# Fitting a nanobody to an SCP-2 family protein

The site on this SCP-2 sterol transfer family protein from Pseudomonadota poses a mixed chemical problem. Its helices present greasy side chains among lysines, while a neighbouring loop and the chain's end expose polar backbone. A binder has to cover the former without stranding the latter away from water and hydrogen-bond partners. All structures and binding outcomes here are computed, and none comes from an experiment.

Target: MSEFIQKIVTGINGKIDGVDMSKSIALNIKDEGFIIIDDQGARAEEAEADCTISCSAKTFKGLVDGSVNPMTAVMMGKIKIGGDKMVAMNLGKIFG

Starting nanobody: QVQLVESGGGMVQPGGSLRLSCAASGFTFSESNFHWVRRAPGKGPEWVSTISNIAGFTSYADSVEGRFTISRDNAKNTLYLQMNSLKPEDTALYYCAKVSYETLFTRTYYWGQGTQVTVSS

Folding the sequences together gives this model.
Amino acid sequence: MSEFIQKIVTGINGKIDGVDMSKSIALNIKDEGFIIIDDQGARAEEAEADCTISCSAKTFKGLVDGSVNPMTAVMMGKIKIGGDKMVAMNLGKIFG
Amino acid sequence: QVQLVESGGGMVQPGGSLRLSCAASGFTFSESNFHWVRRAPGKGPEWVSTISNIAGFTSYADSVEGRFTISRDNAKNTLYLQMNSLKPEDTALYYCAKVSYETLFTRTYYWGQGTQVTVSS
């Protein structure tokens, strides 16, 4: 498990209290690994989820820190959102 | 209510150093993402640096990378920008900004009043 993935898992778990995770989110971060977020929290694991988000590590950093415009990133193909796209909206509450 | 108050600006000669501070109140500091943005005379806003709450990622504009360091002190609710090897081109009004997400696609920015940095001989 990469240090990049571990830092994200730890960070998400520090922020997830009070967020509705009845539907799950999978993160596929190219060349780094997979994260599942559900009512059990975040962990470094490839799993099926209600929503899947795929992007590079660089793009993911920008989503987390707010430097990347998510609409533009989706339009340019830098982010792929699969499954229930409304579930992806909840990541904003986690990113803060 | 969100408040951001910058300080630490001033006049300095080229090659000098300054440390900017941004005192924050009215929200949970440790759960927020922060930016430094500057506005040089006659120019629009230029993004300088960002620090995230998740994973503590930092990023910098190419023009300042290697010279500026963003940091945060969650116990003091204060954001910092250490500026070394200052150049006349760094002269600007420096703002700290907090970004809040409503959803992944909806963001609100909060700004301080700015602190002036002047680099000249």

Numbering is sequential along each chain, not by an antibody scheme. Every change is made in the nanobody, and each trial is compared with the current lead, initially the starting design.

## Trial 1: Thr50→Tyr/Arg107→Tyr

Thr50→Tyr/Arg107→Tyr gives a poorer predicted binder. In the current lead, Thr50 of CDR2 rests against target Asp65, and Arg107 of CDR3 hydrogen-bonds to the backbone of target Gly66 and Val68. Rigid rings may fit poorly here, but the variant cannot be placed reliably, and either change could be responsible.

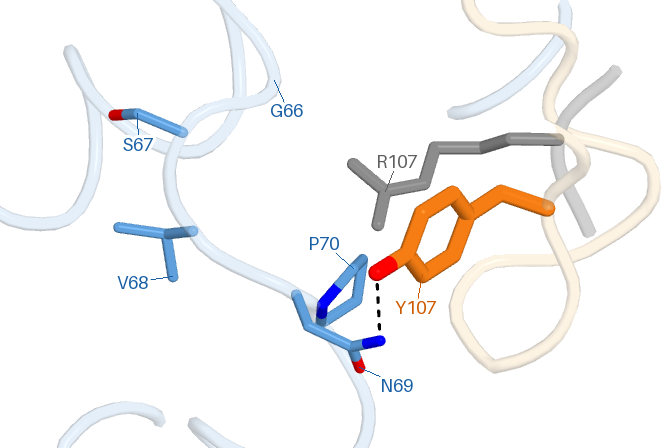
Arg107→Tyr, with the old side chain gray, the new one orange and target residues Gly66 to Pro70 blue. Throughout, dashed lines are the polar contacts of just the one model drawn; some don't hold up in repeat predictions, and the text doesn't count them.

## Trial 2: Glu102→Asp

Glu102→Asp leaves predicted affinity about the same and is not kept. This CDR3 glutamate only grazes target Lys93, so shortening it probably sacrifices little, although the aspartate's placement is uncertain.

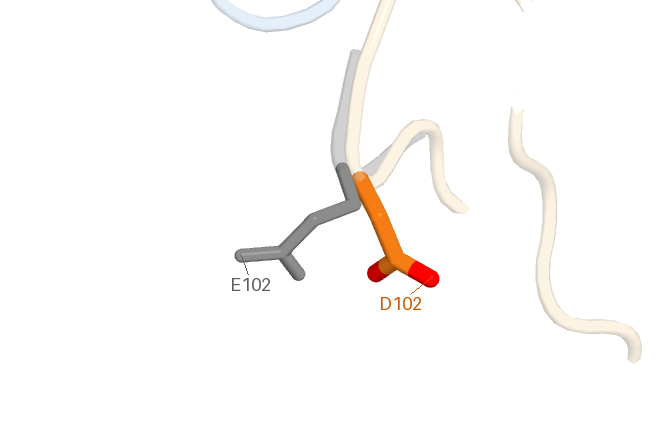
Glu102→Asp, with no target residue near enough to draw.

## Trial 3: Thr50→Tyr/Thr103→His

With Thr50→Tyr/Thr103→His, predicted affinity falls. The threonines lie against target Asp65 and Met89 respectively, and no dependable arrangement emerges for their bulkier replacements. Tyr50 is suspect because it also appears in the first trial, but neither pairing isolates it.

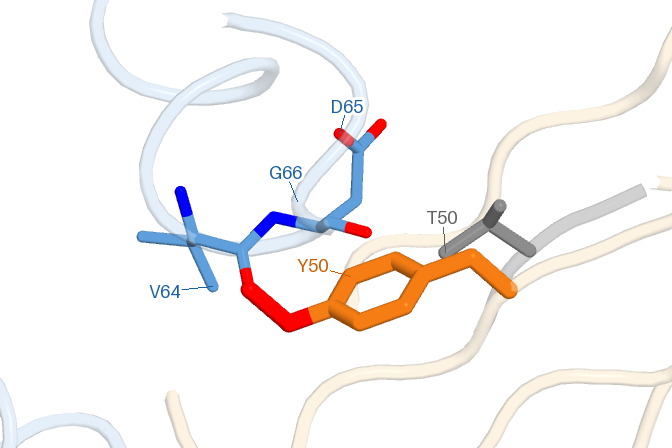
Thr50→Tyr beside target Val64, Asp65 and Gly66.

## Trial 4: Phe105→Met

Phe105→Met makes no appreciable difference to predicted affinity, so phenylalanine stays. At this CDR3 position both side chains touch target Pro70, Met71 and Met89, suggesting that the patch needs hydrophobic bulk more than aromaticity. Binder Tyr101 loses its hydrogen bond to target Gly66 without evident cost.

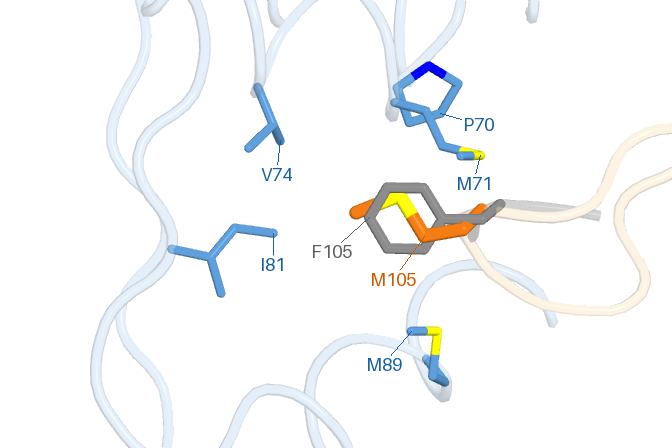
Phe105→Met among target Pro70, Met71, Ile81 and Met89.

## Trial 5: Glu31→Asp/Arg107→Gln

The Glu31→Asp/Arg107→Gln variant is expected to be a stronger binder and becomes the current lead. Asp31 in CDR1 preserves the contact and backbone hydrogen bond with target Lys15. Gln107 still bonds to the backbone of target Gly66 and Val68, a job that apparently needs no positive charge.

Nearby, binder Val99 and Tyr101 settle against target Gly66, while hydrogen bonds disappear between Tyr101 and that glycine and between binder Leu104 and target Met89. These mixed shifts do not clearly explain the gain, and neither change can claim it alone.

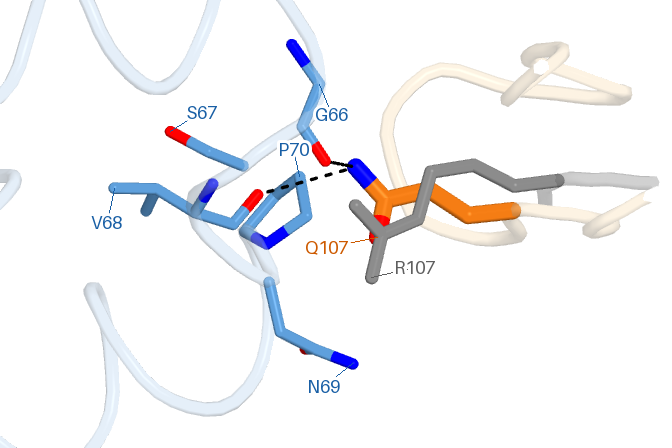
Arg107→Gln alongside target residues Gly66 to Pro70.

## Trial 6: Tyr101→Thr

Predicted affinity falls sharply with Tyr101→Thr. This CDR3 tyrosine hydrogen-bonds to the backbone of target Leu63, lies against target Gly66, Gly92, Phe95 and Gly96, and pairs its own backbone with that last residue. Glycines leave a shallow surface well suited to a flat ring. Threonine is probably too short to span it, though its position remains unresolved.

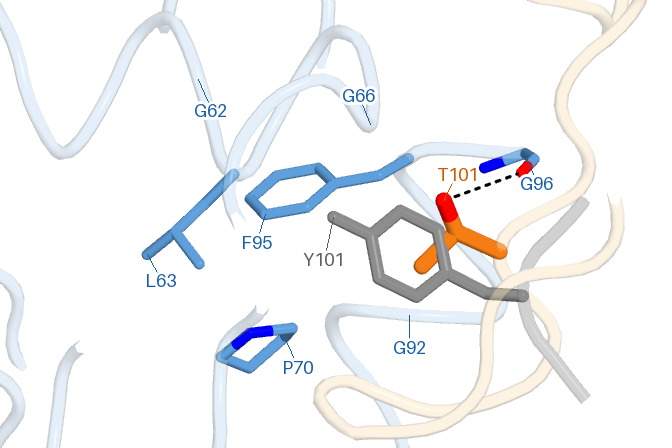
Tyr101→Thr with target Leu63, Gly66, Gly92, Phe95 and Gly96.

## Trial 7: Leu104→Val

Leu104→Val, also in CDR3, yields a poorer predicted binder. Leucine reaches Ala88 and Phe95 on the target's last helix. The variant has no trustworthy modelled complex, but a shorter side chain that branches close to the backbone would plausibly leave this hydrophobic space underfilled.

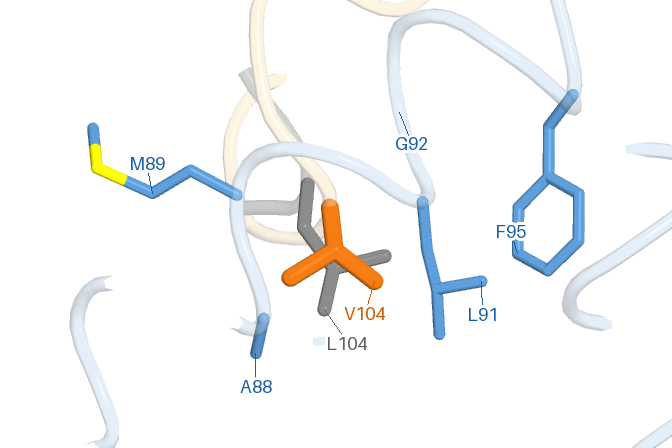
Leu104→Val near target Ala88, Met89, Leu91 and Phe95.

## Trial 8: Leu104→Phe

Leu104→Phe yields a better predicted binder and is carried forward. The ring retains leucine's contacts with target Ala88 and Phe95 and adds target Pro70, Met89, Leu91 and Gly92. Valine, leucine and phenylalanine thus rank in order of size, which suggests a nonpolar pocket with more room than leucine can use.

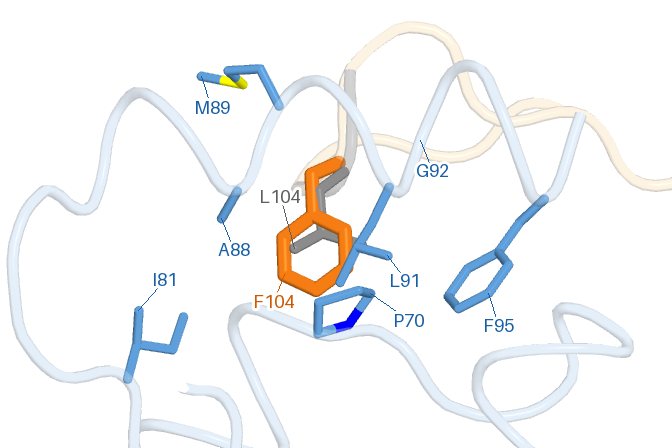
Leu104→Phe near target Pro70, Ala88, Met89, Leu91 and Phe95.

## Trial 9: Ser100→Asp

After Ser100→Asp, the nanobody is expected to be a weaker binder. Either side chain at this CDR3 position merely brushes target Gly96, but binder Tyr109 loses a hydrogen bond to the backbone of target Gly66. The new charge may disturb CDR3 or be repelled by the carboxylate ending the target chain.

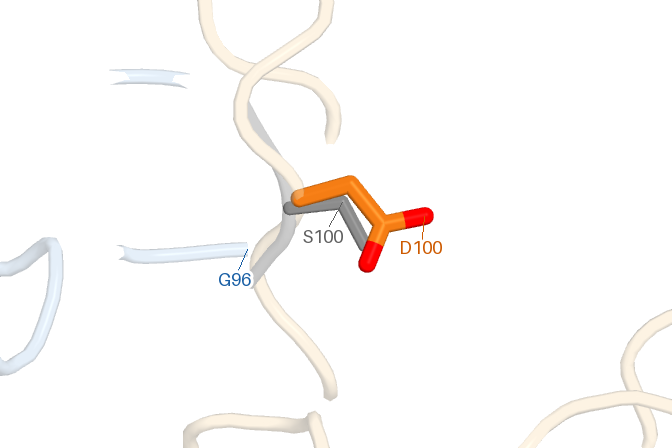
Ser100→Asp next to target Gly96.

## Trial 10: Asn53→Asp/Ala55→Gln

Asn53→Asp/Ala55→Gln produces a far poorer predicted binder. In CDR2, Asn53 hydrogen-bonds to target Lys15 and the backbone of target Phe95, while Ala55 touches target Lys7. Aspartate might suit the lysine, but it cannot donate a hydrogen bond to a backbone carbonyl, and glutamine may crowd the helix. With paired changes and no reliable structure, both explanations stay open.

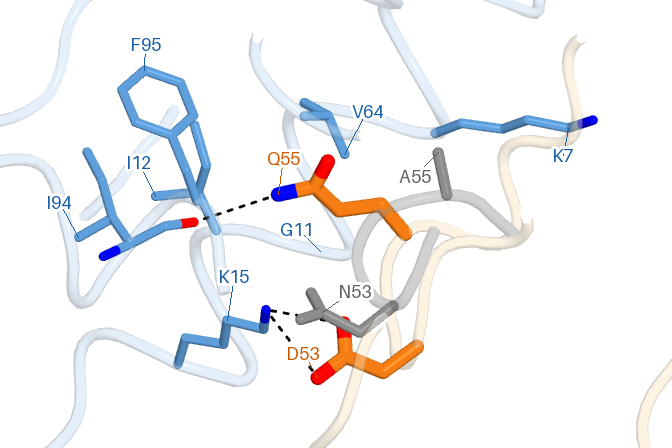
Asn53→Asp/Ala55→Gln with target Lys7, Gly11, Lys15 and Phe95.

## Trial 11: Thr58→Arg/Tyr101→Lys

With Thr58→Arg/Tyr101→Lys, predicted affinity falls steeply. Position 58 in CDR2 hardly reaches target Lys61 before or after. Lys101 keeps tyrosine's hydrogen bonds but loses target Pro70, and binder Val99 and Phe104 lose target Gly66 and Gly92 respectively. New contacts, including a salt bridge from binder Asp31 to target Lys15, do not compensate. Given the threonine result at 101, the missing ring is the likelier cause, although Arg58 may contribute.

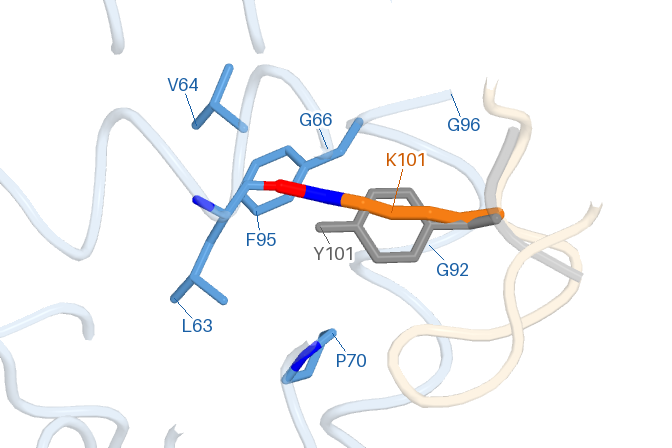
Tyr101→Lys among target Leu63, Pro70, Gly92, Phe95 and Gly96.

## Trial 12: Asn33→His

The Asn33→His variant is expected to be a much weaker binder. This CDR1 asparagine bonds to the backbone of target Val64 and touches target Asp65. Histidine does both and adds a bond to the backbone of target Phe95, so its own contacts do not explain the loss. Its ring may wedge the surfaces apart, since binder Ser52 loses target Val64 and Asp65, and binder Phe104 loses target Gly92.

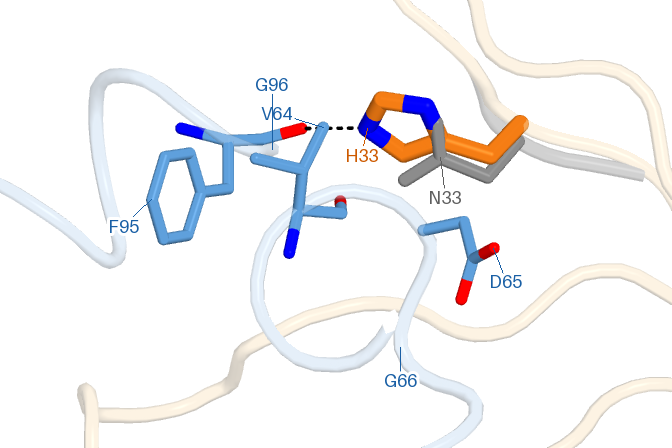
Asn33→His beside target Val64, Asp65 and Phe95.

## Trial 13: His35→Asn/Phe105→Val

His35→Asn/Phe105→Val brings a large fall in predicted affinity. His35 of CDR1 leans on target Ser67, whereas asparagine finds no lasting partner. Phe105 covers target Pro70, Met71, Ile81 and Met89, but valine only skims target Asn69 and Pro70. Binder Phe104 also trades target Gly92 for Leu63. Since methionine is tolerated at 105, valine may lack reach, though its effect cannot be separated from that of Asn35.

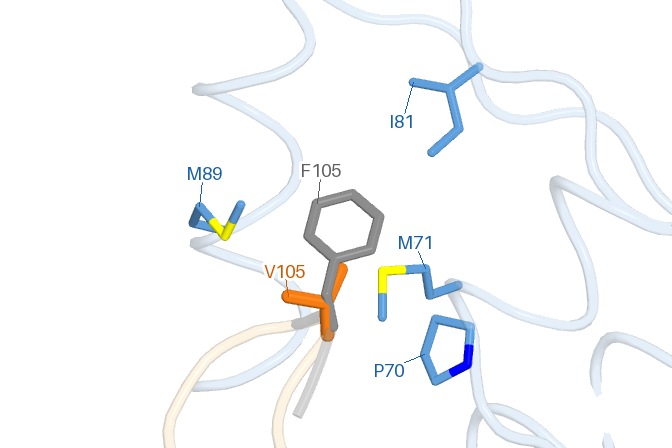
Phe105→Val with target Pro70, Met71, Ile81 and Met89.

## Trial 14: Phe57→Leu

Predicted affinity rises with Phe57→Leu, which joins the current lead. This CDR2 side chain stays against target Phe4 and Lys61 while exchanging target Ile8 for Val64. Binder Asn33 also gains a hydrogen bond to the backbone of target Phe95. The smaller hydrophobe may sit more comfortably between the helices and let the neighbouring loop settle.

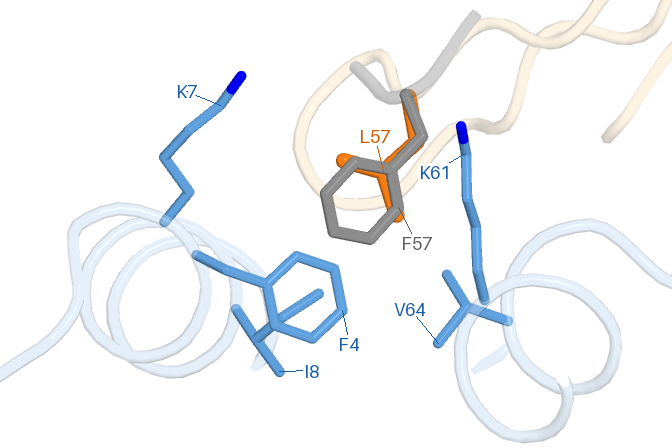
Phe57→Leu among target Phe4, Ile8, Lys61 and Val64.

## Trial 15: Ser52→Glu/Asn53→Tyr

Ser52→Glu/Asn53→Tyr makes a much poorer predicted binder. Ser52 in CDR2 tucks against target Val64 and Asp65, where glutamate would bring both bulk and a repelling charge. Tyrosine is also unlikely to reproduce asparagine's bonds to target Lys15 and Phe95. Either could matter, and the variant's binding geometry is uncertain.

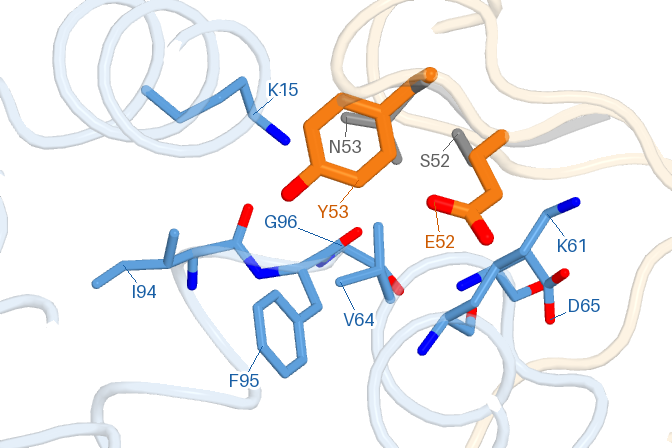
Ser52→Glu/Asn53→Tyr laid onto the current lead's pose, near target Lys15, Val64, Asp65 and Phe95.

## Trial 16: Ser52→Thr/Val99→Tyr

Carrying Ser52→Thr/Val99→Tyr, the nanobody is expected to be a far weaker binder. Ser52 already meets target Val64 and Asp65, and Val99 of CDR3 meets target Gly66. Both changes add volume against the same short stretch, so crowding is plausible, but there is no convincing model to confirm it.

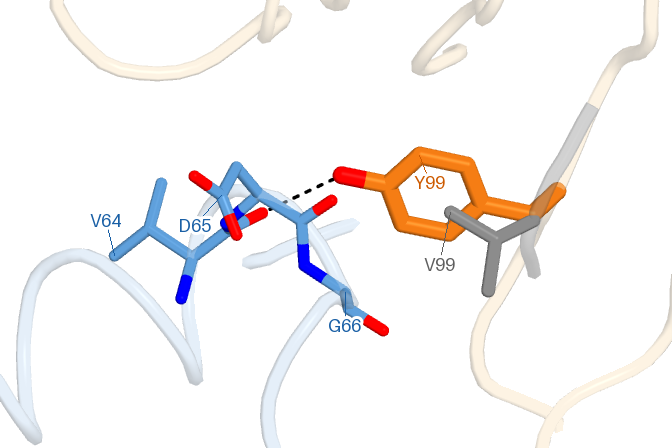
Val99→Tyr beside target Val64, Asp65 and Gly66.

## Trial 17: Val99→Thr/Thr103→Asn

With Val99→Thr/Thr103→Asn, predicted affinity rises, and both CDR3 changes are kept. Thr99 replaces valine's packing against target Gly66 with glancing contacts to target Asp65, Gly66 and Gly96, while Asn103 stays against target Met89. Binder Phe104 now reaches target Ile53. Deeper seating of that ring may explain the gain, which belongs to the pair.

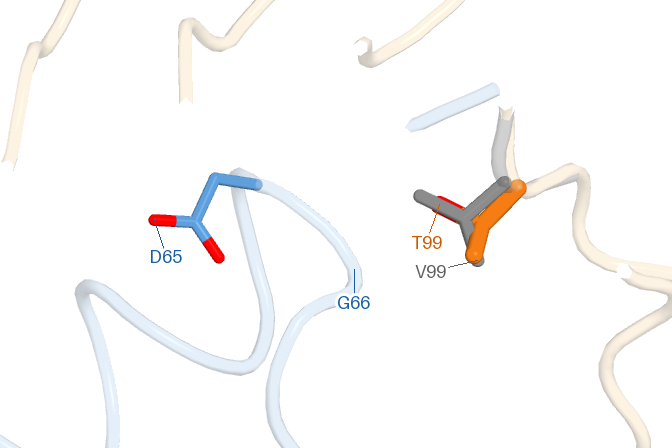
Val99→Thr beside target Asp65 and Gly66.

## The best design

The best design overall is Glu31→Asp/Phe57→Leu/Val99→Thr/Thr103→Asn/Leu104→Phe/Arg107→Gln. It is a far better predicted binder than the start, and its interface is modelled with confidence.

Final nanobody: QVQLVESGGGMVQPGGSLRLSCAASGFTFSDSNFHWVRRAPGKGPEWVSTISNIAGLTSYADSVEGRFTISRDNAKNTLYLQMNSLKPEDTALYYCAKTSYENFFTQTYYWGQGTQVTVSS

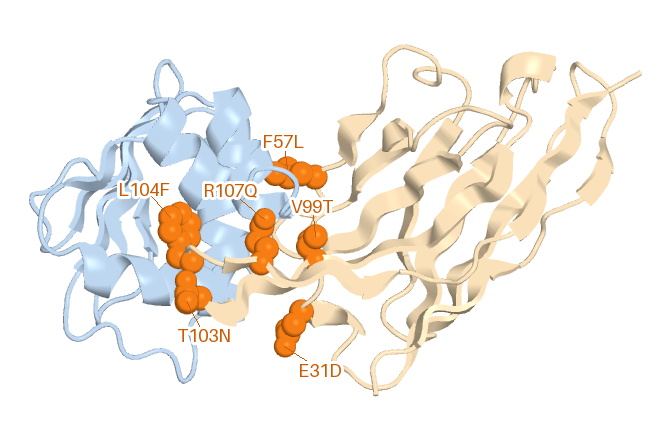
The final complex, with the target pale blue, the binder pale orange and side chains that differ from the start as orange spheres.

## What this target wants from a binder

The predictions favor large hydrophobic side chains in CDR3. Tyr101 combines a broad ring with hydrogen bonds to target backbone. Phe104 fills a pocket whose lining includes target Ile53, Leu63, Ile79, Leu91 and Phe95, and position 105 accepts phenylalanine or methionine. In CDR2, leucine is preferred to phenylalanine at 57, while Ile54, never varied, bridges target helices.

Around these, the models favor neutral amides at binder positions 33, 53 and 107, all bonded to target backbone, and compact residues at 50, 52 and 99, facing target Val64 to Gly66. Except at 33, this evidence comes from paired changes and is less certain.

The predictions argue most directly against threonine at binder position 101, valine at 104, aspartate at 100 and histidine at 33. More tentatively, they discourage a short side chain at 105 and added bulk around target Asp65.